# Substitutions in an antibody Fv against a bacterial HMA domain

The binder, an antibody Fv, covers a surface of helices and adjoining loops on a bacterial HMA domain-containing protein. This surface mixes lysines and small polar residues with hydrophobic side chains.

Target: MNDTLKFKTNIKCSSCVAKVTPFLDAEEGIKQWQVDTTTADKILTVETNGMTESEIKEAVEKLGFKIESV

Starting design: VH: EVQLQQSGTVLARPGASVKMSCEASGYKYPYYIMHWVKQRPGQGLEWIGAIDNYFGITSYIQKFKGKAKLTAVTSTTSVYMELSSLTNEDSAVYYCTLPNYADETEYWGQGTLVTVSA VL: EIVLTQSPVTLSVTPGDSVSLSCRASRDIDNAVHWFQQTSHESPRLLIKYTDELDSGIPSRFSGSGSGTDFTLSINSVETEDFGMYFCQQDYKYPYTFGGGTKLEIK

In silico complex, binder last:
């Protein structure tokens, strides 16, 4: 079950992306992800493989970042 | 309140190694990345590197590769920095710092003074 | 490694003067510049994050501006507690780096 989900975040820069990368890459329920830091909303796009919207939000919040549904 | 508590003052001889600690208390997020900063007396700030408290993934500035070693122990909340092959140039205060993007601030430890003398 | 160059090295001013401190990056770092104050032998404290966002509890006489490679910390009407060292830092990418600092001292 693969869905594409989008979130507003405060992952503001490439080093912030580097901080979340090992944790997001380790999530088996995430098939692919990326952050667009060039826009004001810092959109995290996630292609899921079984992970829910609330589970993704929890994972990002545990890293100390803000995240909300688009 | 978040506090970063660092280990005490170290007196060391040239060629020795020293290991210092930093522990976060009151921090409500289970995963964090601790950064380390050097300040020689009367001088500026130098970023050393960073380590996450879960996977132990590290990043270092080139100057400190081979000089500093960052470790974390998952059974404790402590992060450690070891400095090896000490010289007078290593005499400094060493800070741990914790950026917090959810609270949009940064916490600093009180510093660990290292003095290297013969 | 991204080099941050701060100028001037020292500013001598009288309380009540307004000042600007410069931080120039060796490459475009977007808005990923942060300013720290160290007024004693204590740990530095964060003043401004991401170019122009004041940290909680920082007086409004402090402000920041700039983008890309040129960034400025401004202090409107310097107070006696403001004298000390000011550092810029980038967290655009690893390794992080600091500027060399500007000393703000009483004339």
């Amino acid at each position: 079950m693969n869905d594409t989900l989008k979130f507003k975040t405060n992952i503001k820069c490439s080093s912030c992306v580097a901080k979340v990368t090992p944790f997001l890459d380790a999530e088996e329920g995430i098939k692919q992800w990326q952050v667009d830091t060039t826009t004001a909303d810092k959109i995290l796009t996630v292609e899921t493989n079984g992970m829910t919207e609330s589970e993704i939000k929890e994972a990002v919040e545990k890293l100390g970042f803000k995240i909300e549904s688009v | 309140e978040v506090q970063l508590q660092q280990s005490g003052t170290v007196l060391a001889r040239p060629g020795a190694s020293v290991k210092m600690s930093c522990e976060a208390s009151g921090y409500k997020y289970p995963y964090y990345i601790m950064h380390w900063v050097k300040q020689r007396p009367g001088q500026g700030l130098e970023w050393i590197g960073a380590i996450d408290n879960y996977f132990g993934i590290t990043s270092y500035i080139q100057k400190f590769k081979g000089k500093a070693k960052l470790t974390a122990v998952t059974s404790t909340t402590s992060v450690y920095m070891e400095l090896s092959s000490l010289t007078n140039e290593d005499s400094a205060v060493y800070y741990c710092t914790l950026p917090n993007y959810a609270d949009e601030t940064e916490y600093w430890g009180q510093g660990t003074l290292v003095t290297v003398s013969a | 490694e991204i080099v941050l160059t701060q100028s001037p090295v020292t500013l001598s001013v009288t309380p009540g003067d307004s000042v600007s401190l410069s931080c120039r990056a060796s490459r475009d770092i977007d808005n990923a510049v942060h300013w720290f104050q160290q007024t004693s032998h204590e740990s530095p404290r964060l003043l401004i994050k991401y170019t122009d966002e004041l940290d909680s509890g920082i007086p409004s006489r402090f402000s920041g501006s700039g983008s890309g490679t040129d960034f400025t910390l401004s202090i409107n009407s310097v107070e006696t507690e403001d004298f000390g060292m000011y550092f810029c830092q980038q967290d655009y990418k690893y390794p992080y780096t600091f500027g060399g600092g500007t000393k703000l001292e009483i004339k």

Numbering runs sequentially along each chain, without antibody-specific conventions. All structures and binding outcomes are computed, and none is measured. Each trial modifies the incumbent, the best design so far, and is compared with it.

## Trial 1: heavy-chain F55M, light-chain Y50A

With F55M and Y50A applied, predicted binding is reduced, and the incumbent stays. Heavy-chain F55 (CDR-H2) normally rests against target P22 and F23, and light-chain Y50 (CDR-L2) against target K12. Both rings are removed, and the variant cannot be placed reliably.

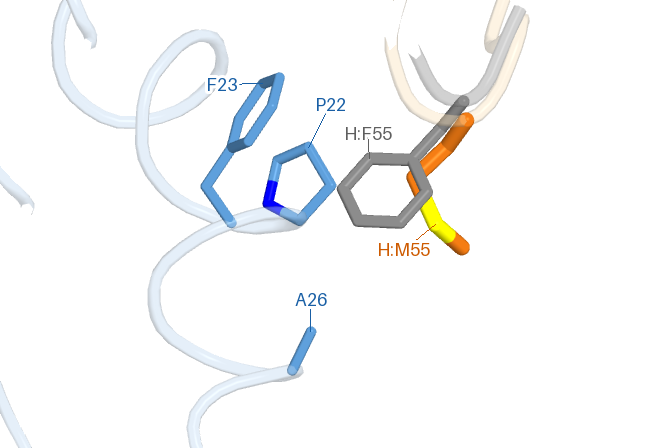
Heavy-chain F55M, overlaid on the earlier pose near target P22 and F23, with the old side chain gray, the new one orange and target residues blue. In every panel, a dashed line is a polar contact in that particular model; the text goes by what most predictions agree on, which may be fewer bonds.

## Trial 2: light-chain Y92Q and Y96R

For Y92Q with Y96R, predicted binding improves, and both CDR-L3 substitutions carry forward. Light-chain Q92 loses a backbone hydrogen bond to target S14, while R96 preserves a hydrogen bond to target S15. Heavy-chain P30 and Y31 leave target K62, and Y27 and Y31 gain hydrogen bonds to target K19, which may explain the gain.

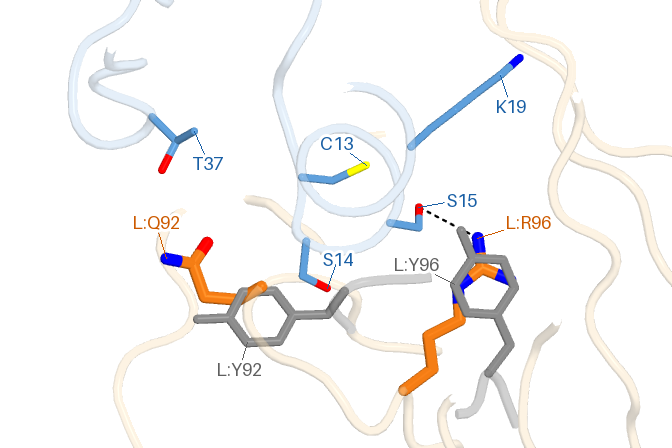
Light-chain Y92Q and Y96R beside target S14, S15 and T37.

## Trial 3: heavy-chain N100D, light-chain Y94R

Were the binder to take on N100D and Y94R, the expected result would be stronger binding, so both are kept. Heavy-chain position 100 (CDR-H3) has no stable contact either way. Light-chain R94 trades packing against target S14 and A18 for a hydrogen bond to S15. Heavy-chain E104 also gains a salt bridge to target K66.

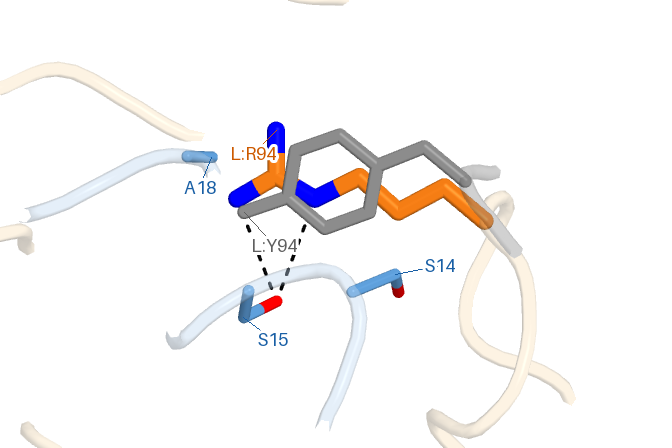
Light-chain Y94R beside target S14, S15 and A18.

## Trial 4: heavy-chain D103E, light-chain A32I

The modeled complex suggests that D103E with A32I tightens binding, and this variant becomes the incumbent. Heavy-chain position 103 remains without a stable contact. Light-chain I32 (CDR-L1) reaches target C13, which alanine did not, plausibly adding hydrophobic contact. Light-chain D91 also gains contact with C13 and a hydrogen bond to the target S15 backbone.

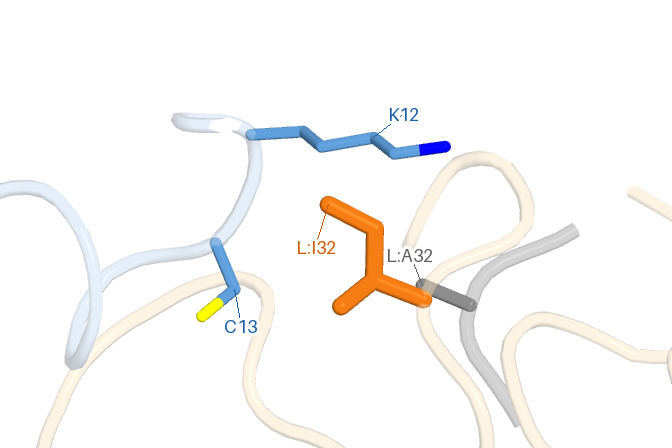
Light-chain A32I beside target K12 and C13.

## Trial 5: heavy-chain Y31F and I33V

With Y31F and I33V applied in CDR-H1, predicted binding is maintained, and neither is adopted. Heavy-chain F31 keeps contact with target F23 and L63 but loses its packing against K19 and its bond to that residue's backbone, suggesting the hydroxyl is dispensable. Heavy-chain V33 meets K19 as isoleucine does.

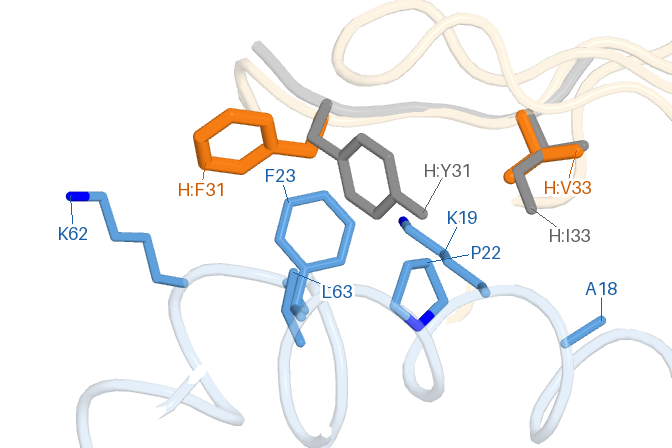
Heavy-chain Y31F and I33V near target K19, F23 and L63.

## Trial 6: heavy-chain Y29T and F55M

For Y29T with F55M, predicted binding suffers greatly. Heavy-chain Y29 lies against target G64, which threonine only grazes. Heavy-chain M55 retains target P22 but loses F23. Either loss of aromatic surface could be responsible.

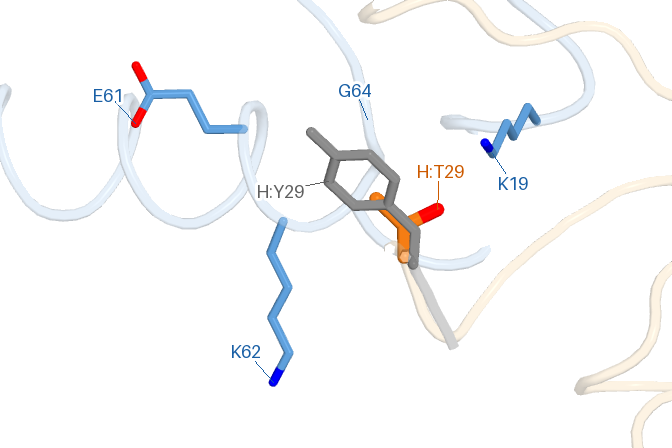
Heavy-chain Y29T near target K19, K62 and G64.

## Trial 7: heavy-chain F55W and Y101D

Adopting F55W and Y101D would bring a large predicted loss of binding. Heavy-chain W55 keeps target P22 and F23 and adds A26. Heavy-chain D101 forms a salt bridge with target K19 but gives up packing against C16 and K19, while heavy-chain Y31 loses its K19 hydrogen bonds. The new charge pairing apparently fails to compensate.

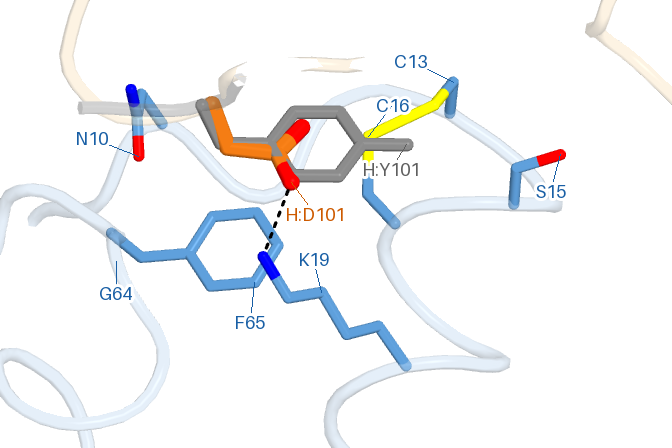
Heavy-chain Y101D near target C16, K19 and F65.

## Trial 8: light-chain D91E and R94Y

The model suggests that D91E with R94Y leaves binding essentially unchanged, and the incumbent stays. Light-chain E91 keeps part of the aspartate's hydrogen-bond network with target S14 and S15. Light-chain Y94 restores packing against those serines and A18, possibly offsetting the lost bonds.

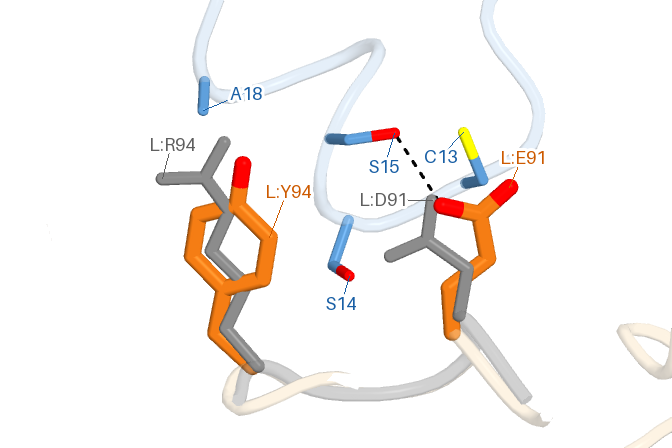
Light-chain D91E and R94Y beside target C13, S14, S15 and A18.

## Trial 9: heavy-chain I33E, light-chain R94L

With I33E and R94L applied, predicted binding is reduced. Despite its complementary charge, heavy-chain E33 scarcely meets target K19, and heavy-chain Y27 and Y31 lose their hydrogen bonds to that lysine. Light-chain L94 contacts target S15 but drops the backbone hydrogen bond to S14.

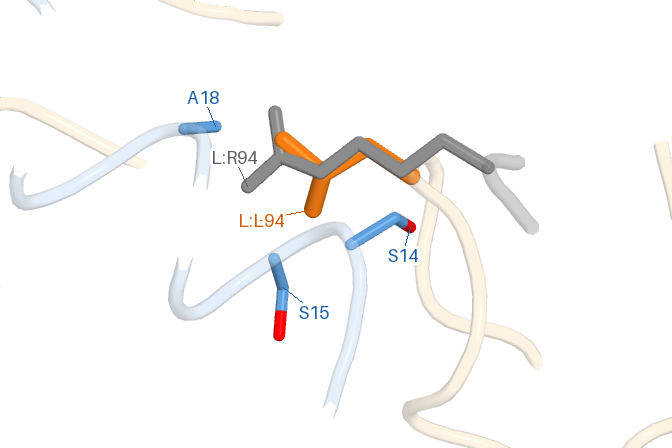
Light-chain R94L beside target S14, S15 and A18.

## Trial 10: heavy-chain Y101W, light-chain D91T

For Y101W with D91T, predicted binding falls sharply, and no dependable pose emerges. Tryptophan may crowd the site of heavy-chain Y101 against target C16, K19 and F65. Threonine removes the light-chain carboxylate that bonds to target S14 and S15.

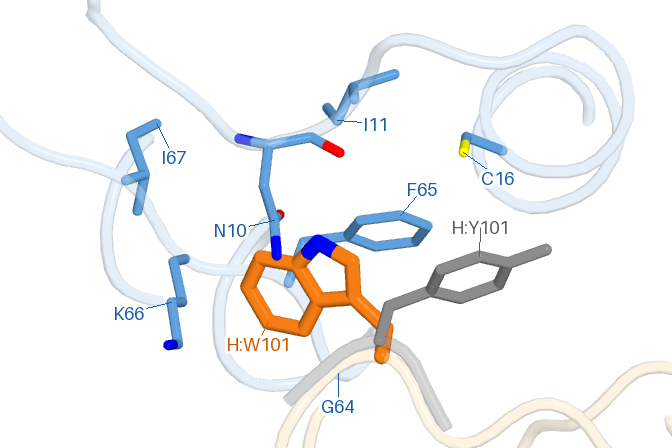
Heavy-chain Y101W, overlaid on the earlier pose near target N10, C16 and F65.

## Trial 11: heavy-chain A102T and E104K

Taking on A102T and E104K would be expected to weaken binding greatly. Heavy-chain T102 bonds to the target G64 backbone through its side chain instead of its backbone. Heavy-chain K104 loses a hydrogen bond to target N10 and replaces the K66 salt bridge with likely repulsion.

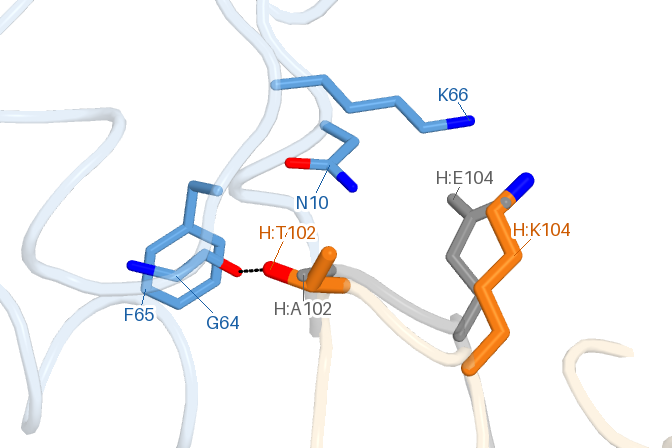
Heavy-chain A102T and E104K near target N10, G64 and K66.

## Trial 12: heavy-chain A102L, light-chain Y50F

The modeled complex suggests that A102L with Y50F loosens binding. Heavy-chain L102 keeps the backbone bond to target G64 and adds packing along G64, F65 and K66. Light-chain F50 still meets target K12. These contacts do not explain the decline.

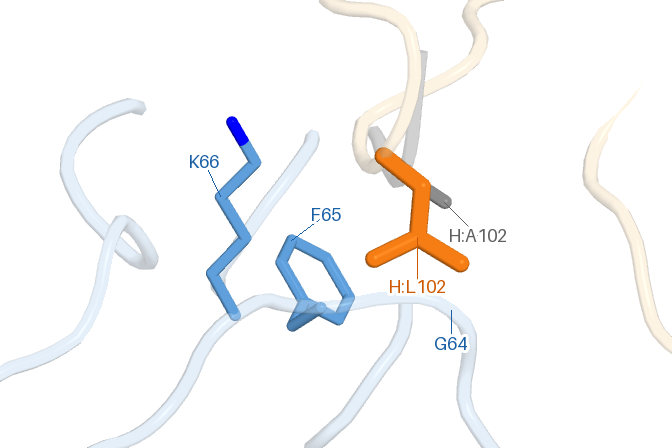
Heavy-chain A102L beside target G64, F65 and K66.

## Trial 13: heavy-chain Y27D, light-chain K93R

With Y27D and K93R applied, predicted binding is greatly reduced. Heavy-chain Y27 hydrogen-bonds to target K19, whereas aspartate, probably too short, makes no lasting contact. Light-chain position 93 only brushes target S14 in either form.

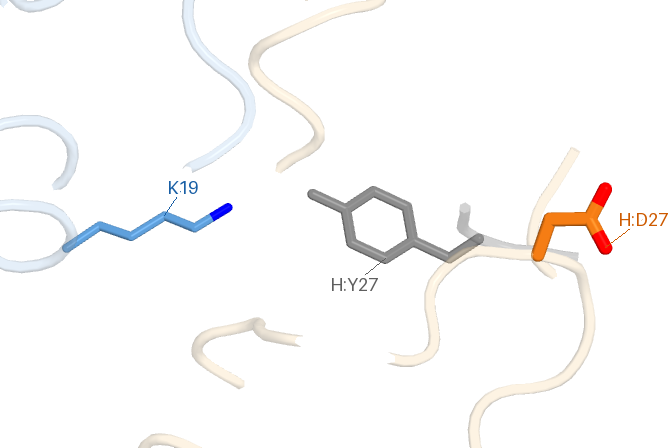
Heavy-chain Y27D near target K19.

## Trial 14: heavy-chain Y29T, light-chain Y50R

For Y29T with Y50R, predicted binding suffers heavily. Heavy-chain T29 again gives up close contact with target G64. Light-chain R50 loses contact with target K12, perhaps because both are positively charged.

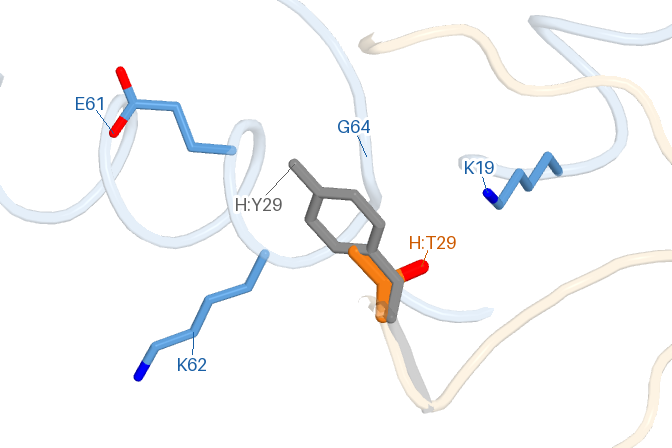
Heavy-chain Y29T near target K19, K62 and G64.

## Trial 15: heavy-chain Y32T and Y101S

Were the binder to take on Y32T and Y101S, predicted binding would weaken. Heavy-chain T32 loses a marginal contact with target K19. Heavy-chain S101 retains its backbone bond to target N10 and contact with F65, but appears too small to cover C16 and K19.

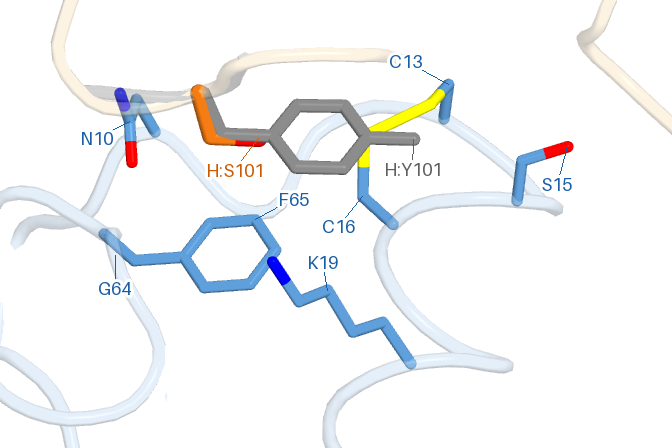
Heavy-chain Y101S near target N10, C16, K19 and F65.

## Trial 16: heavy-chain Y32F, light-chain D91P

The model suggests that Y32F with D91P loosens binding severely, leaving the pose uncertain. Heavy-chain Y32 has little target contact to lose. Proline at light-chain 91 removes the carboxylate and constrains a backbone that bonds to target S14, making it the likelier cause.

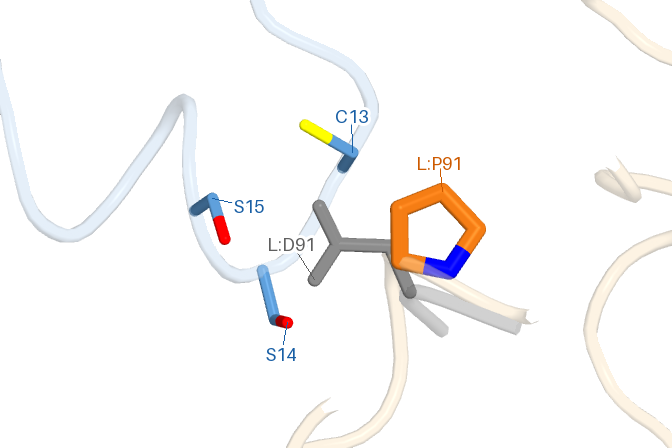
Light-chain D91P, overlaid on the earlier pose beside target C13, S14 and S15.

## Trial 17: heavy-chain Y29N and Y31H

With Y29N and Y31H applied, predicted binding is maintained, and the incumbent stays. Heavy-chain N29 exchanges contact with target G64 for a hydrogen bond to the K62 backbone, which threonine does not make. Heavy-chain H31 keeps target K19 but loses F23 and L63, and Y27 loses its K19 bond. The new bond may offset these losses.

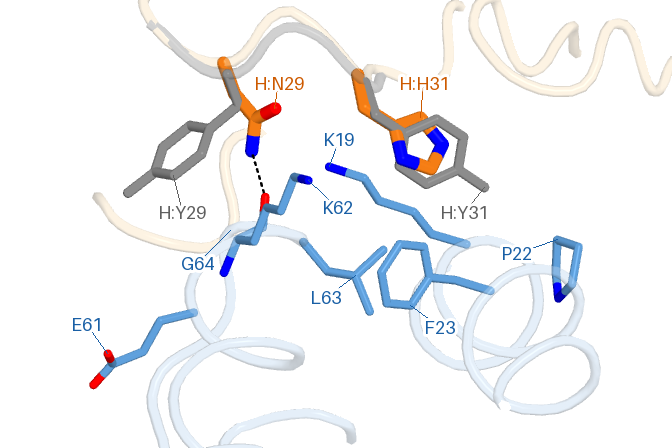
Heavy-chain Y29N and Y31H near target K19, F23, K62, L63 and G64.

## Trial 18: heavy-chain I33V, light-chain Q92Y

For I33V with Q92Y, predicted binding improves, and both are kept. Heavy-chain V33 still rests against target K19, and the restored light-chain Y92 only skims target S14. The contacts offer no clear explanation.

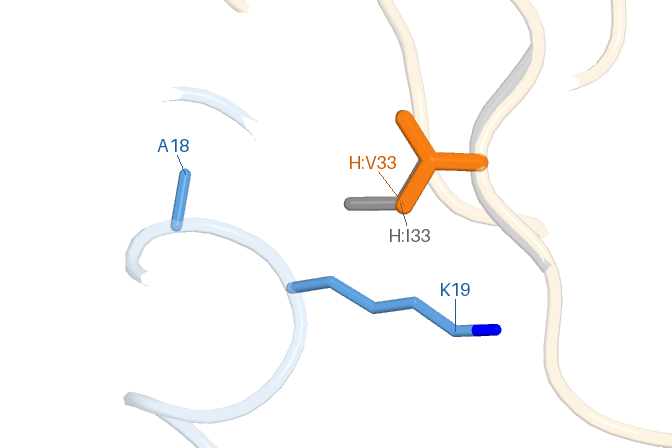
Heavy-chain I33V beside target A18 and K19.

## Final design

The trial 18 variant is the best overall, with a confidently modeled interface and far stronger predicted binding than the start. It carries heavy-chain I33V, N100D and D103E and light-chain A32I, Y94R and Y96R.

Final sequence: VH: EVQLQQSGTVLARPGASVKMSCEASGYKYPYYVMHWVKQRPGQGLEWIGAIDNYFGITSYIQKFKGKAKLTAVTSTTSVYMELSSLTNEDSAVYYCTLPDYAEETEYWGQGTLVTVSA VL: EIVLTQSPVTLSVTPGDSVSLSCRASRDIDNIVHWFQQTSHESPRLLIKYTDELDSGIPSRFSGSGSGTDFTLSINSVETEDFGMYFCQQDYKRPRTFGGGTKLEIK

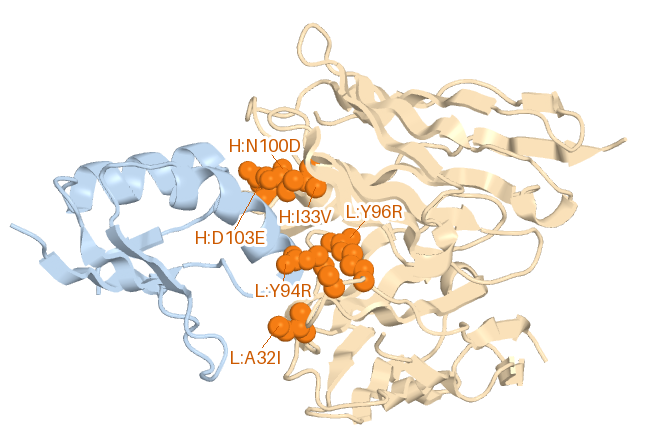
The final complex, with the target pale blue, the binder pale orange and side chains that differ from the start as orange spheres.

## What the target favors

Because substitutions come in pairs, preferences at single positions are inferences. Around target K19, the predictions favor heavy-chain tyrosines at 27 and 101, with Y101 also covering target C16 and F65, and a compact hydrophobic residue at 33. Heavy-chain 31 tolerates tyrosine, phenylalanine or histidine, and 29 tyrosine or asparagine. Heavy-chain F55 suits target P22 and F23, A102 suits G64, and acidic E104 complements K66.

On the light chain, the predictions favor an acid at 91 for target S14 and S15, R96 near S15, arginine or tyrosine at 94, hydrophobic I32 against C13, and Y50 against K12.

They disfavor positive charges facing target K12 or K66, threonine or proline at light-chain 91, threonine at heavy-chain 29, enlarging heavy-chain 102, and replacing heavy-chain Y101. Acids at heavy-chain 27, 33 or 101 all accompany weaker predicted binding, so target K19 appears to want packing and hydrogen bonds more than a nearby opposite charge.